The target is threonylcarbamoyl-AMP synthase, a tRNA-modification enzyme, from a gammaproteobacterium. Its site spans helices and loops, mixing charged and polar side chains with hydrophobic patches. The binder is an antibody Fv.

Target sequence: MDRLKEALSELKLGGVIAFPSEGVWGLGCDPNNESAVTKLLRLKQRPMDKGLILVGGTIRHMEPYIEVERYKAKLLTKWPGPHTWVVPTFSTPKWITGRNSSVAVRVSSHPVISLLCGKFGGAIVSSSANLQGETPAKSRKEVEEIFEGIKVVEGKLGILQGPTPIQEIETNNWIRKPSVL

Starting Fv: VH: QVQLVESGGGVVRPGRSLRLSCAASGFTFRYKIMNWVRQAPGKGLEWVAYINYGGREKYYRDSVKGRFTISRDDSKNTLYLQMNSLRTEDTAVYYCARNNLLASDRPSYGYAMDVWGLGTTVTVSS VL: DIVMTQSPLSLSVTPGEPASISCRSSQSLLDPAGDSYLDWYLQKPGHSPQLLIYLASYRASGVPDRFSGSGSGTEYTLKISRVEAEDVGVYYCMQSLQLPPTFGQGTKLEIK

A model of the two together, with the target as the first chain:
């Protein structure tokens, strides 16, 4: 069985998958399925009141969640690429935003993420592959040790040393600064 | 083979101390939530204590708070229960148990205890 | 703490006949996504407990399909479609929604 096909099937069934990203391994699920998001948060032992990241392969994947046309010029200064914007929203489910009135979003150029989101047909939840308060997994083996039995998409990490930077779109405030290059 | 083996039980007088150990093998112990569950002679199961990965959170049933301490040594794959100021009502078989985060056939996000040890007997009597 | 109440507390069954054990919780065991955090254990005579059912209805690995779980909210049932001799023991329900986890009193199943 192709691991990508297996992971896509898991996403459609409301499960959780692991995938490589720009600097760390991530966990993903269908953002429109509350049960799937709840499973992801429980697997990470992470409270729902903290927000999650949505990742897509094209900017159109963000249209259900943010006012893309309002922010497009600024979003595209970084996208596609390893940059997470925090964007005001009223169309993103509460199980994604948590206690926030904004959502963290990224359109990635990572080949695995682009392919996965393209085949899935939309944005996917992305959260680092770690238990709450631990460092993110840097290898497939580590992911499988932490999350035994998880469905894994094959691939290599990108070149970042850690998770993507996170920046608020309206204030330019950094929530997570870029790593030193 | 996934396995849990308890040791350190015995017969002691009230007010004394015992330390229970649970040796884990066949799985990655460091990332698991671990529990102690006890069963008094002829009685039902009673949860005692819980410890999260890395020792981050510890919880105790009310009747043992302040007397029992759960701990773990991830380098030795070992769970501990330090039992101080023992009382006759602490007399039981003590089991260690692992929480089931993922089932083999599908993701599972329940806190079911899928692996149990054989138990070790603690008797507190005059 | 969530109180778990089992019924019956004792059950005597002719081999090959069905058996049913009920478990009631003092508050709902549903999470926001609709999953029921109710597990069933069997403790055979002289053995440690073993997991039978988790999340109300999923069989643990190696558990025969004559065992099934159902229910939601505050009411749960374990069924054995055809009782066999090896099914003898004490059955416990447990809620795993909140700390501390709490068990029912147990139901002893015997063969007539």
């Amino acid at each position: 069985m192709d691991r990508l096909k297996e992971a896509l099937s898991e996403l459609k069934l409301g499960g959780v998958i692991a995938f490589p990203s720009e600097g760390v391994w991530g966990l993903g699920c269908d953002p429109n399925n509350e049960s799937a998001v709840t499973k992801l948060l429980r697997l990470k032992q992470r409270p729902m009141d903290k927000g999650l990241i949505l990742v897509g392969g094209t900017i159109r994947h963000m249209e259900p969640y943010i006012e893309v046309e309002r922010y497009k010029a600024k979003l595209l200064t970084k996208w596609p690429g390893p940059h997470t914007w925090v964007v005001p929203t009223f169309s993103t489910p509460k199980w994604i935003t948590g206690r926030n009135s904004s959502v963290a979003v990224r359109v990635s150029s990572h080949p695995v993420i682009s392919l996965l989101c393209g085949k899935f047909g939309g944005a996917i939840v992305s959260s680092s592959a770690n238990l709450q308060g631990e460092t993110p997994a840097k290898s497939r083996k580590e992911v499988e040790e932490i999350f035994e039995g998880i469905k894994v998409v094959e691939g290599k990490l990108g070149i970042l040393q850690g998770p993507t930077p996170i920046q608020e779109i309206e204030t330019n405030n950094w929530i997570r600064k870029p790593s030193v290059l | 083979q996934v396995q849990l083996v308890e040791s350190g039980g015995g017969v002691v007088r009230p007010g004394r101390s015992l330390r229970l150990s649970c040796a884990a093998s066949g799985f990655t112990f460091r990332y698991k939530i671990m529990n102690w569950v006890r069963q008094a002679p002829g009685k039902g199961l009673e949860w005692v204590a819980y410890i999260n990965y890395g020792g981050r959170e510890k919880y105790y049933r009310d009747s043992v708070k302040g007397r029992f301490t759960i701990s773990r040594d991830d380098s030795k794959n070992t769970l501990y229960l330090q039992m101080n100021s023992l009382r006759t009502e602490d007399t039981a078989v003590y089991y260690c148990a692992r929480n089931n985060l993922l089932a083999s056939d599908r993701p599972s996000y329940g806190y079911a205890m899928d692996v149990w040890g054989l138990g070790t007997t603690v008797t507190v009597s005059s | 703490d969530i109180v778990m109440t089992q019924s019956p507390l004792s059950l005597s069954v002719t081999p090959g006949e069905p058996a049913s054990i009920s478990c009631r919780s003092s508050q709902s065991l549903l999470d926001p996504a609709g999953d029921s955090y109710l597990d069933w254990y069997l403790q055979k005579p002289g053995h440690s407990p073993q997991l039978l059912i988790y999340l109300a209805s999923y069989r643990a690995s190696g558990v025969p399909d004559r065992f099934s779980g159902s229910g939601s909210g505050t009411e749960y049932t374990l069924k054995i479609s055809r009782v066999e001799a090896e099914d003898v023991g004490v059955y416990y329900c447990m809620q795993s929604l909140q700390l501390p986890p709490t068990f029912g009193q147990g139901t002893k199943l015997e063969i007539k």

Every structure and outcome here is computed, and none is measured. H: and L: mark heavy- and light-chain residues, numbered sequentially along each chain; target residues have no prefix. Each mutant is built on and compared with the template, the best design so far.

## Mutant 1

H:Y31 rests against L131, E145 and I146, while L:Y37 lies against R42 and hydrogen-bonds to it. What does H:Y31T/L:Y37D do?

Result: Predicted affinity falls sharply, and no reliable binding pose emerges. Small polar groups probably cannot replace the rings' packing, though either mutation could be responsible.

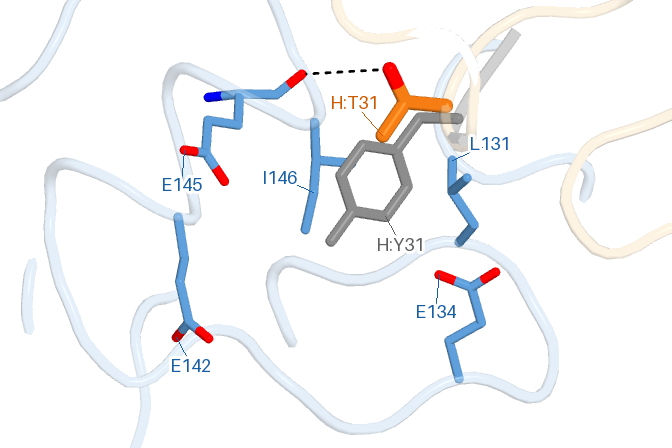
H:Y31T near L131, E145 and I146, with the old side chain gray, the new one orange and target residues blue. In every panel, a dashed line is a polar contact in that particular model; the discussion ignores those that don't recur across predictions.

## Mutant 2

H:N52 hydrogen-bonds to Q45, H:L102 nestles against L43, F147, E148 and G149, and L:L99 has no lasting contact. How does H:N52K/H:L102Q/L:L99N fare?

Result: It is predicted to destabilize the complex severely, leaving the pose uncertain. Polar glutamine beside hydrophobic L43 and F147 is one possible cause.

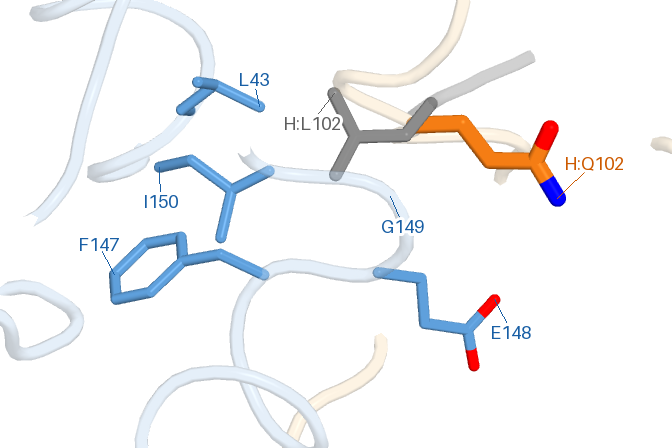
H:L102Q beside L43 and F147.

## Mutant 3

H:I33, in CDR-H1, only grazes Q45. What follows from H:I33N?

Result: Predicted affinity rises, and this becomes the template. H:N33 hydrogen-bonds to Q45, while H:N52 loses its bond there and H:L102 leaves L43. An amide, able to donate and accept hydrogen bonds, probably suits glutamine better than a hydrocarbon does.

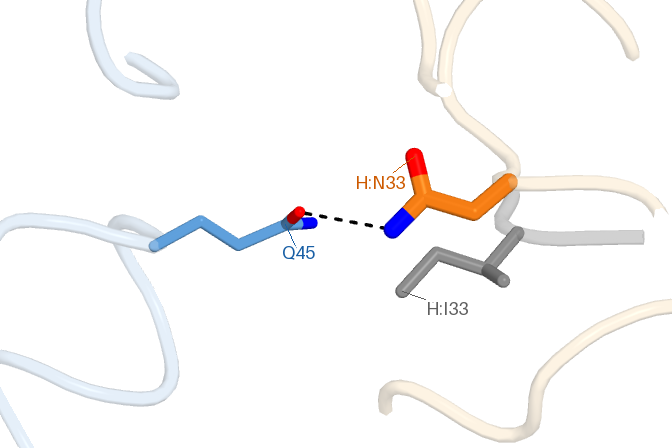
H:I33N beside Q45.

## Mutant 4

L:P32, in CDR-L1, brushes E34. Does L:P32R change anything?

Result: Predicted affinity is essentially unchanged, so the template stays. Arginine merely skims E34 and M48, forming no salt bridge. Elsewhere H:L102 regains L43 and H:Y109 meets Q45, without evident net benefit.

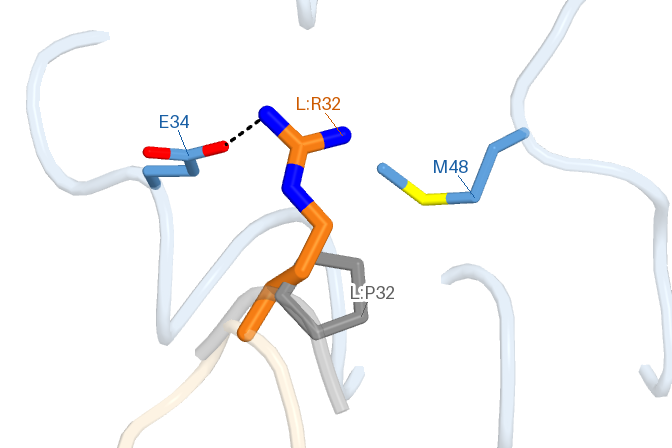
L:P32R near E34 and M48.

## Mutant 5

H:N99, in CDR-H3, has no regular target partner, and L:Y37 now only brushes R42. What about H:N99E/L:Y37F?

Result: The predicted effect is strongly negative, with no dependable pose. The pair adds a charge and removes a hydroxyl, but the sparse original contacts do not explain so large a loss.

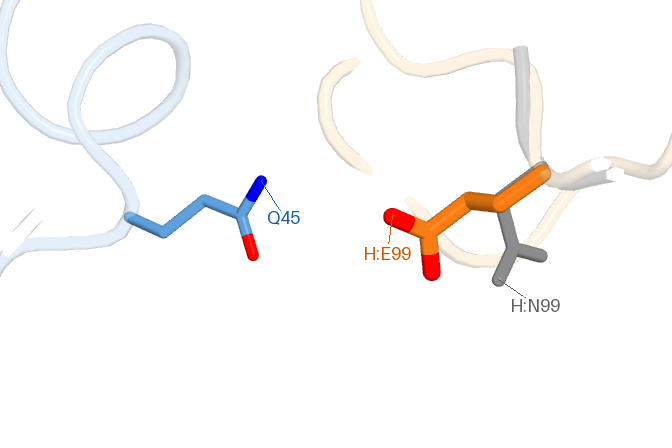
H:N99E near Q45, overlaid on the template's pose.

## Mutant 6

H:Y31 lies across L131, E145 and I146. What happens when H:Y31K puts a positive charge there?

Result: Predicted affinity falls steeply, and the Fv cannot be placed with confidence. Although E145 is acidic, this patch seems to need a broad ring, which would also fit the earlier threonine mutant.

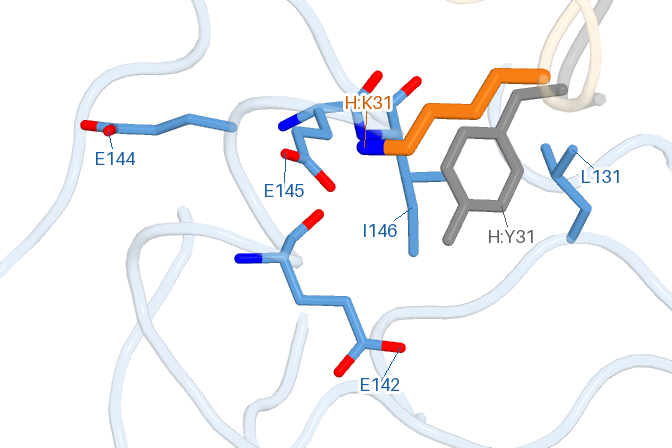
H:Y31K near L131, E145 and I146, overlaid on the template's pose.

## Mutant 7

H:N33 hydrogen-bonds to Q45, while H:N52 no longer holds the target. How does the charged pair H:N33E/H:N52K compare?

Result: The pair is predicted to destabilize the complex greatly, and no clear pose remains. Burying charges near neutral Q45 may be costly, but the two effects cannot be separated.

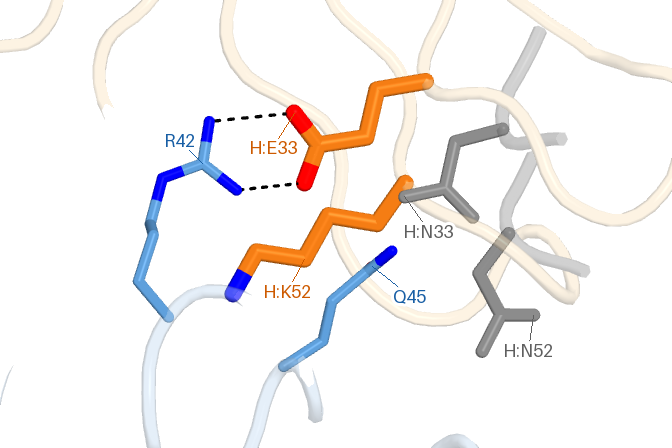
H:N33E/H:N52K near R42 and Q45.

## Mutant 8

In CDR-H2, H:Y53 contacts Q45, L131 and E134 and hydrogen-bonds to the Q132 backbone; H:R56 bonds to the G133 backbone. Where does H:Y53N/H:R56Q lead?

Result: Predicted affinity falls far, with the pose unresolved. Both replacements can form hydrogen bonds, but they may be too short to reach this target loop, and neither offers a ring.

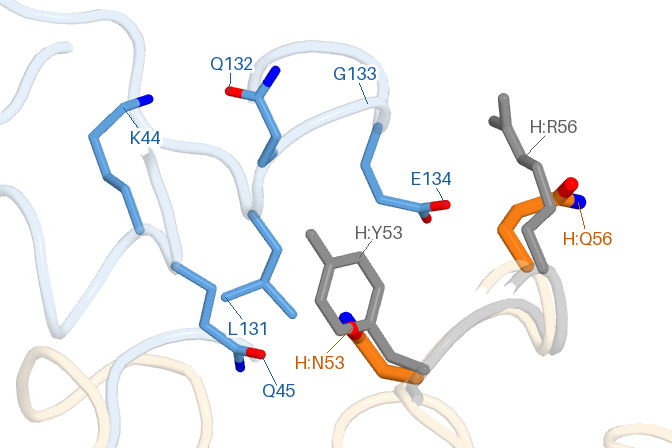
H:Y53N/H:R56Q near Q45 and L131 to E134, overlaid on the template's pose.

## Mutant 9

H:R106, in CDR-H3, makes no persistent contact, and L:Y37 touches R42 lightly. What comes of H:R106K/L:Y37F?

Result: The predicted effect is positive, and both mutations enter the template. L:F37 settles against R42, while H:K106 stays unengaged. Losing the hydroxyl may let the ring sit better against arginine, but credit is uncertain, especially as L:Y37F also appears in mutant 5.

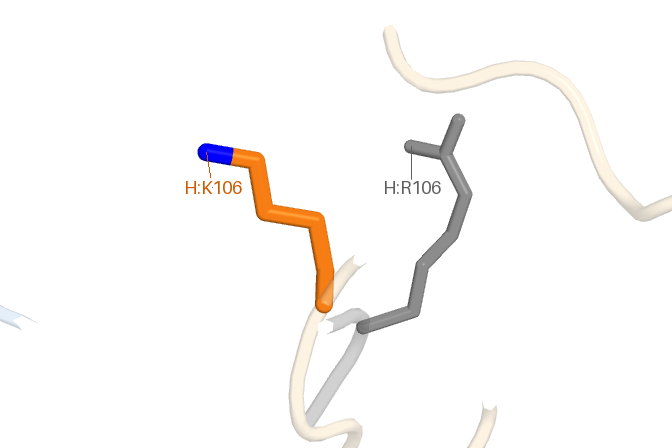
H:R106K, with no target residue close enough to show.

## Mutant 10

H:Y53 still contacts Q45, L131, E134 and the Q132 backbone, and H:Y109, in CDR-H3, leans on R42. What does H:Y53E/H:Y109F bring?

Result: Predicted affinity falls heavily, without a trustworthy pose. Glutamate removes a ring and may repel E134, though the missing H:Y109 hydroxyl could also matter.

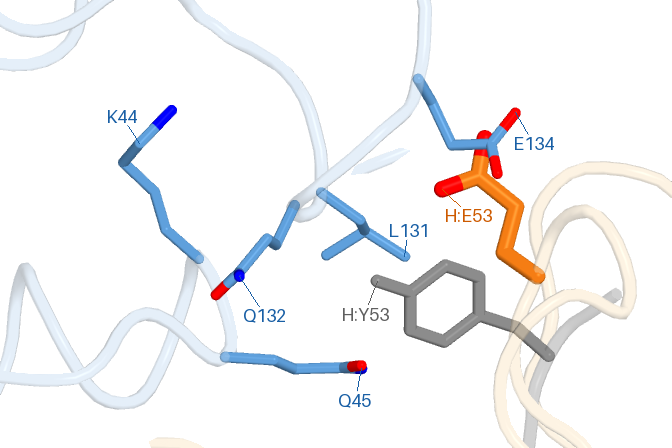
H:Y53E near Q45, L131, Q132 and E134.

## Mutant 11

H:S104 just reaches G149, and L:A33 sits against S35 and T38. How does the complex respond to H:S104Y/L:A33S?

Result: The predicted effect is negative. H:Y104 only skims E10, G149, I150 and K151. L:S33 keeps T38 and hydrogen-bonds to R42 but loses S35. The new bond may not repay the lost packing or the poorly seated ring.

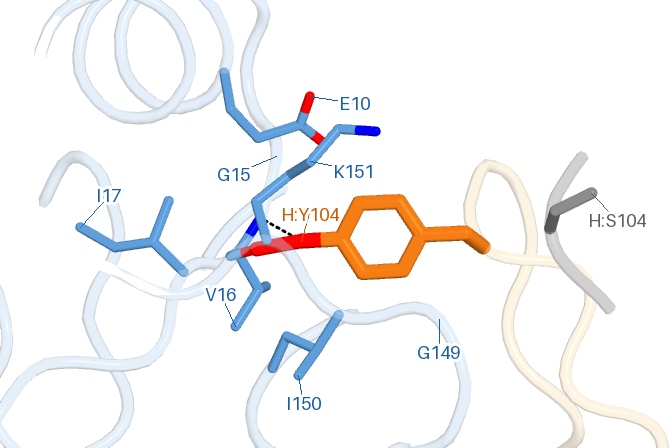
H:S104Y near E10, G149, I150 and K151, with the template overlaid on the mutant's pose.

## Mutant 12

L:P32 now grazes E34, R42 and M48, while L:P101, in CDR-L3, has no stable contact. What should we expect of L:P32R/L:P101Y?

Result: The pair is predicted to stabilize the complex and is carried forward. L:R32 lies against T38 and M48, while L:Y101 stays off the target. In CDR-H3, H:L101 gains contact with F147, H:A103 with G149 and H:P107 with E10. Since L:P32R alone is neutral on an earlier template, L:Y101 may help indirectly by repositioning that loop.

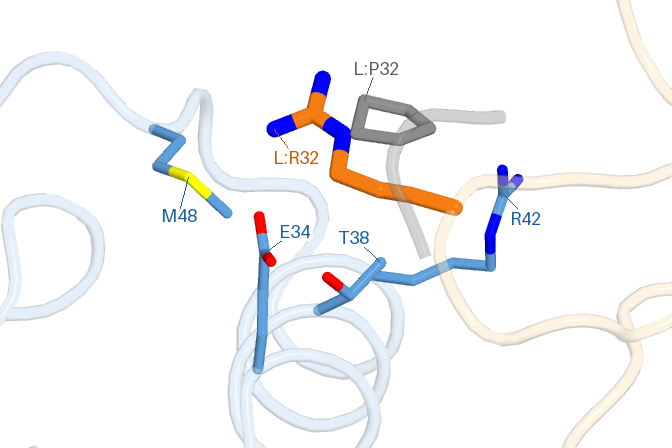
L:P32R among E34, T38, R42 and M48.

## Mutant 13

L:L97, in CDR-L3, has no consistent target contact. Does L:L97M matter?

Result: Predicted affinity holds about level, and the template is retained. Methionine also finds no partner, and L:R32 loses its packing with M48. Either hydrophobic side chain appears acceptable here.

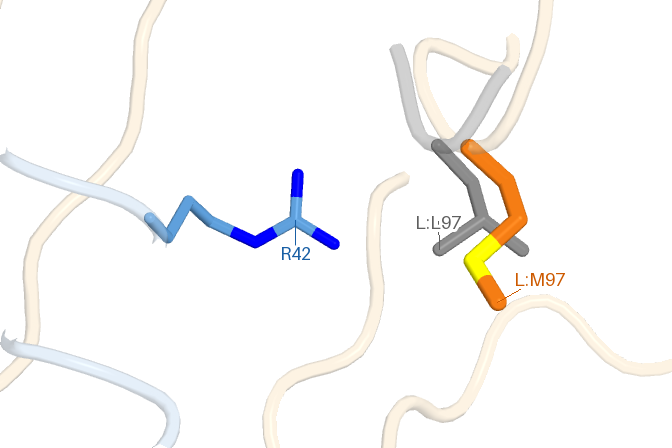
L:L97M with R42 nearby.

## Mutant 14

H:N99, H:D105 and L:S96 all lack lasting target contacts. What is the effect of H:N99E/H:D105T/L:S96T?

Result: Predicted affinity rises, and all three join the template. None engages the target steadily, but L:D35 now rests against R42, suggesting an indirect effect on loop shape. H:N99E also occurs in mutant 5, so its value may depend on the accompanying residues.

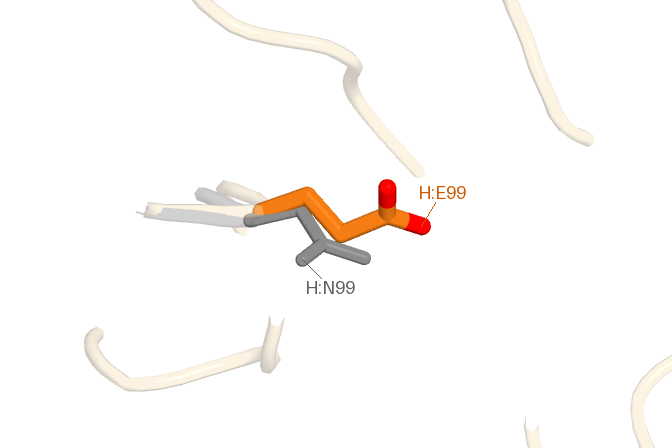
H:N99E, with no target residue within drawing range.

## Mutant 15

H:Y109 now sits among G15, V16, K39 and L43. It hydrogen-bonds to E10 and the V16 backbone, and through its own backbone to R42, which L:F37 also contacts. How does H:Y109L/L:F37Y turn out?

Result: The predicted effect is large and negative. H:L109 keeps only L43 and the bond to R42. L:Y37 hydrogen-bonds to R42 and H:Y111 moves against it, but H:A103 loses G149, and H:P107 loses E10 and G15. Leucine's lack of a ring and hydroxyl is the likelier cause, though it is not tested alone.

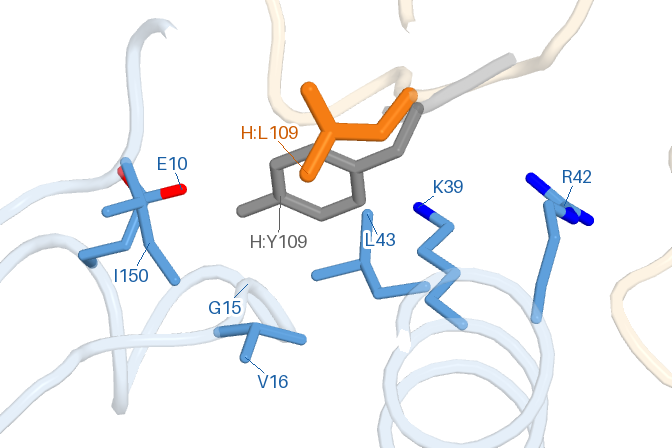
H:Y109L among E10, G15, V16, K39, R42 and L43.

## Mutant 16

H:N33 bonds to Q45. L:A33 fits against S35, T38 and K39, its backbone bonding to S35, and L:L99 has no steady partner. What happens with H:N33I/L:A33G/L:L99D?

Result: The trio is predicted to destabilize the complex. H:I33 trades the Q45 bond for contact with L131, and L:G33 makes only backbone bonds, to S35 and K39. L:D35 switches its salt bridge from R42 to K39, and H:Y109 loses its bond to R42. A looser hold on Q45 and R42 plausibly contributes, the former in line with mutant 3.

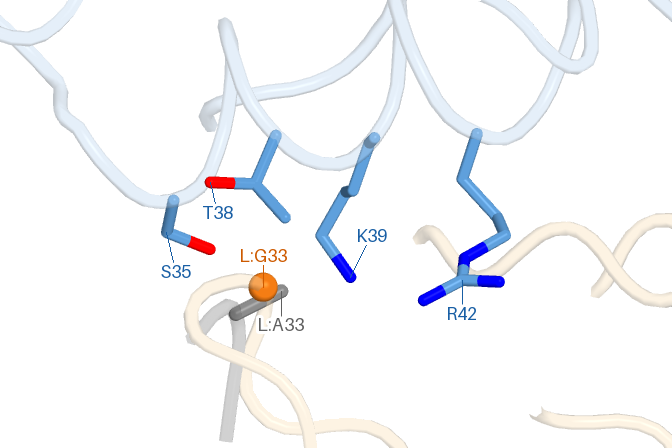
L:A33G near S35, T38, K39 and R42.

## What the target wants

The best design is mutant 14, whose predicted affinity is far above the start's and whose interface is modelled with confidence. It carries H:I33N/H:N99E/H:D105T/H:R106K and L:P32R/L:Y37F/L:S96T/L:P101Y.

Final Fv: VH: QVQLVESGGGVVRPGRSLRLSCAASGFTFRYKNMNWVRQAPGKGLEWVAYINYGGREKYYRDSVKGRFTISRDDSKNTLYLQMNSLRTEDTAVYYCARENLLASTKPSYGYAMDVWGLGTTVTVSS VL: DIVMTQSPLSLSVTPGEPASISCRSSQSLLDRAGDSFLDWYLQKPGHSPQLLIYLASYRASGVPDRFSGSGSGTEYTLKISRVEAEDVGVYYCMQTLQLPYTFGQGTKLEIK

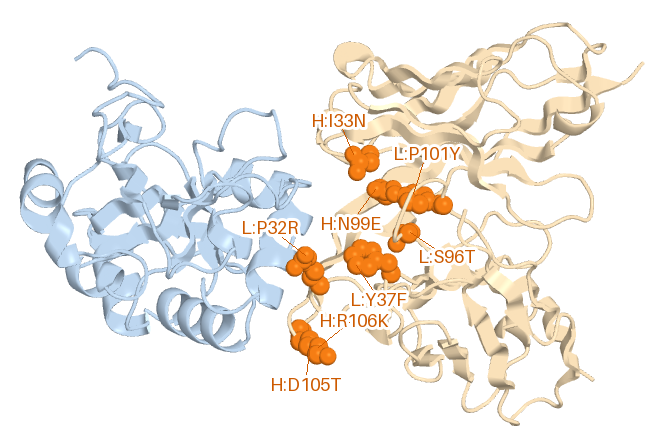
The final complex, with the target pale blue, the binder pale orange and side chains that differ from the start as orange spheres.

The predictions favor tyrosines at three anchors: H:Y31 on E145 and I146, H:Y53 between Q45 and the L131 loop, and H:Y109 among E10, V16, K39 and L43. Only H:Y31 is tested alone. Q45 is best served by a neutral amide at H:N33, and the L43/F147 patch by a hydrophobic group, finally H:L101.

Around these, the model pairs opposite charges: H:R30 and H:R56 with E134, H:K32 with E148, L:R32 with E34, and L:D31 and L:D35 with R42. The ring of L:F37 also meets R42, while small L:A33 fits the same helix.

The predictions argue against replacing the anchor rings with small or charged groups, crowding Q45 with charges, or adding bulk at H:S104, although most of this evidence comes from combined mutations. Positions without target contacts may still matter, and are best judged together with the mutations that accompany them.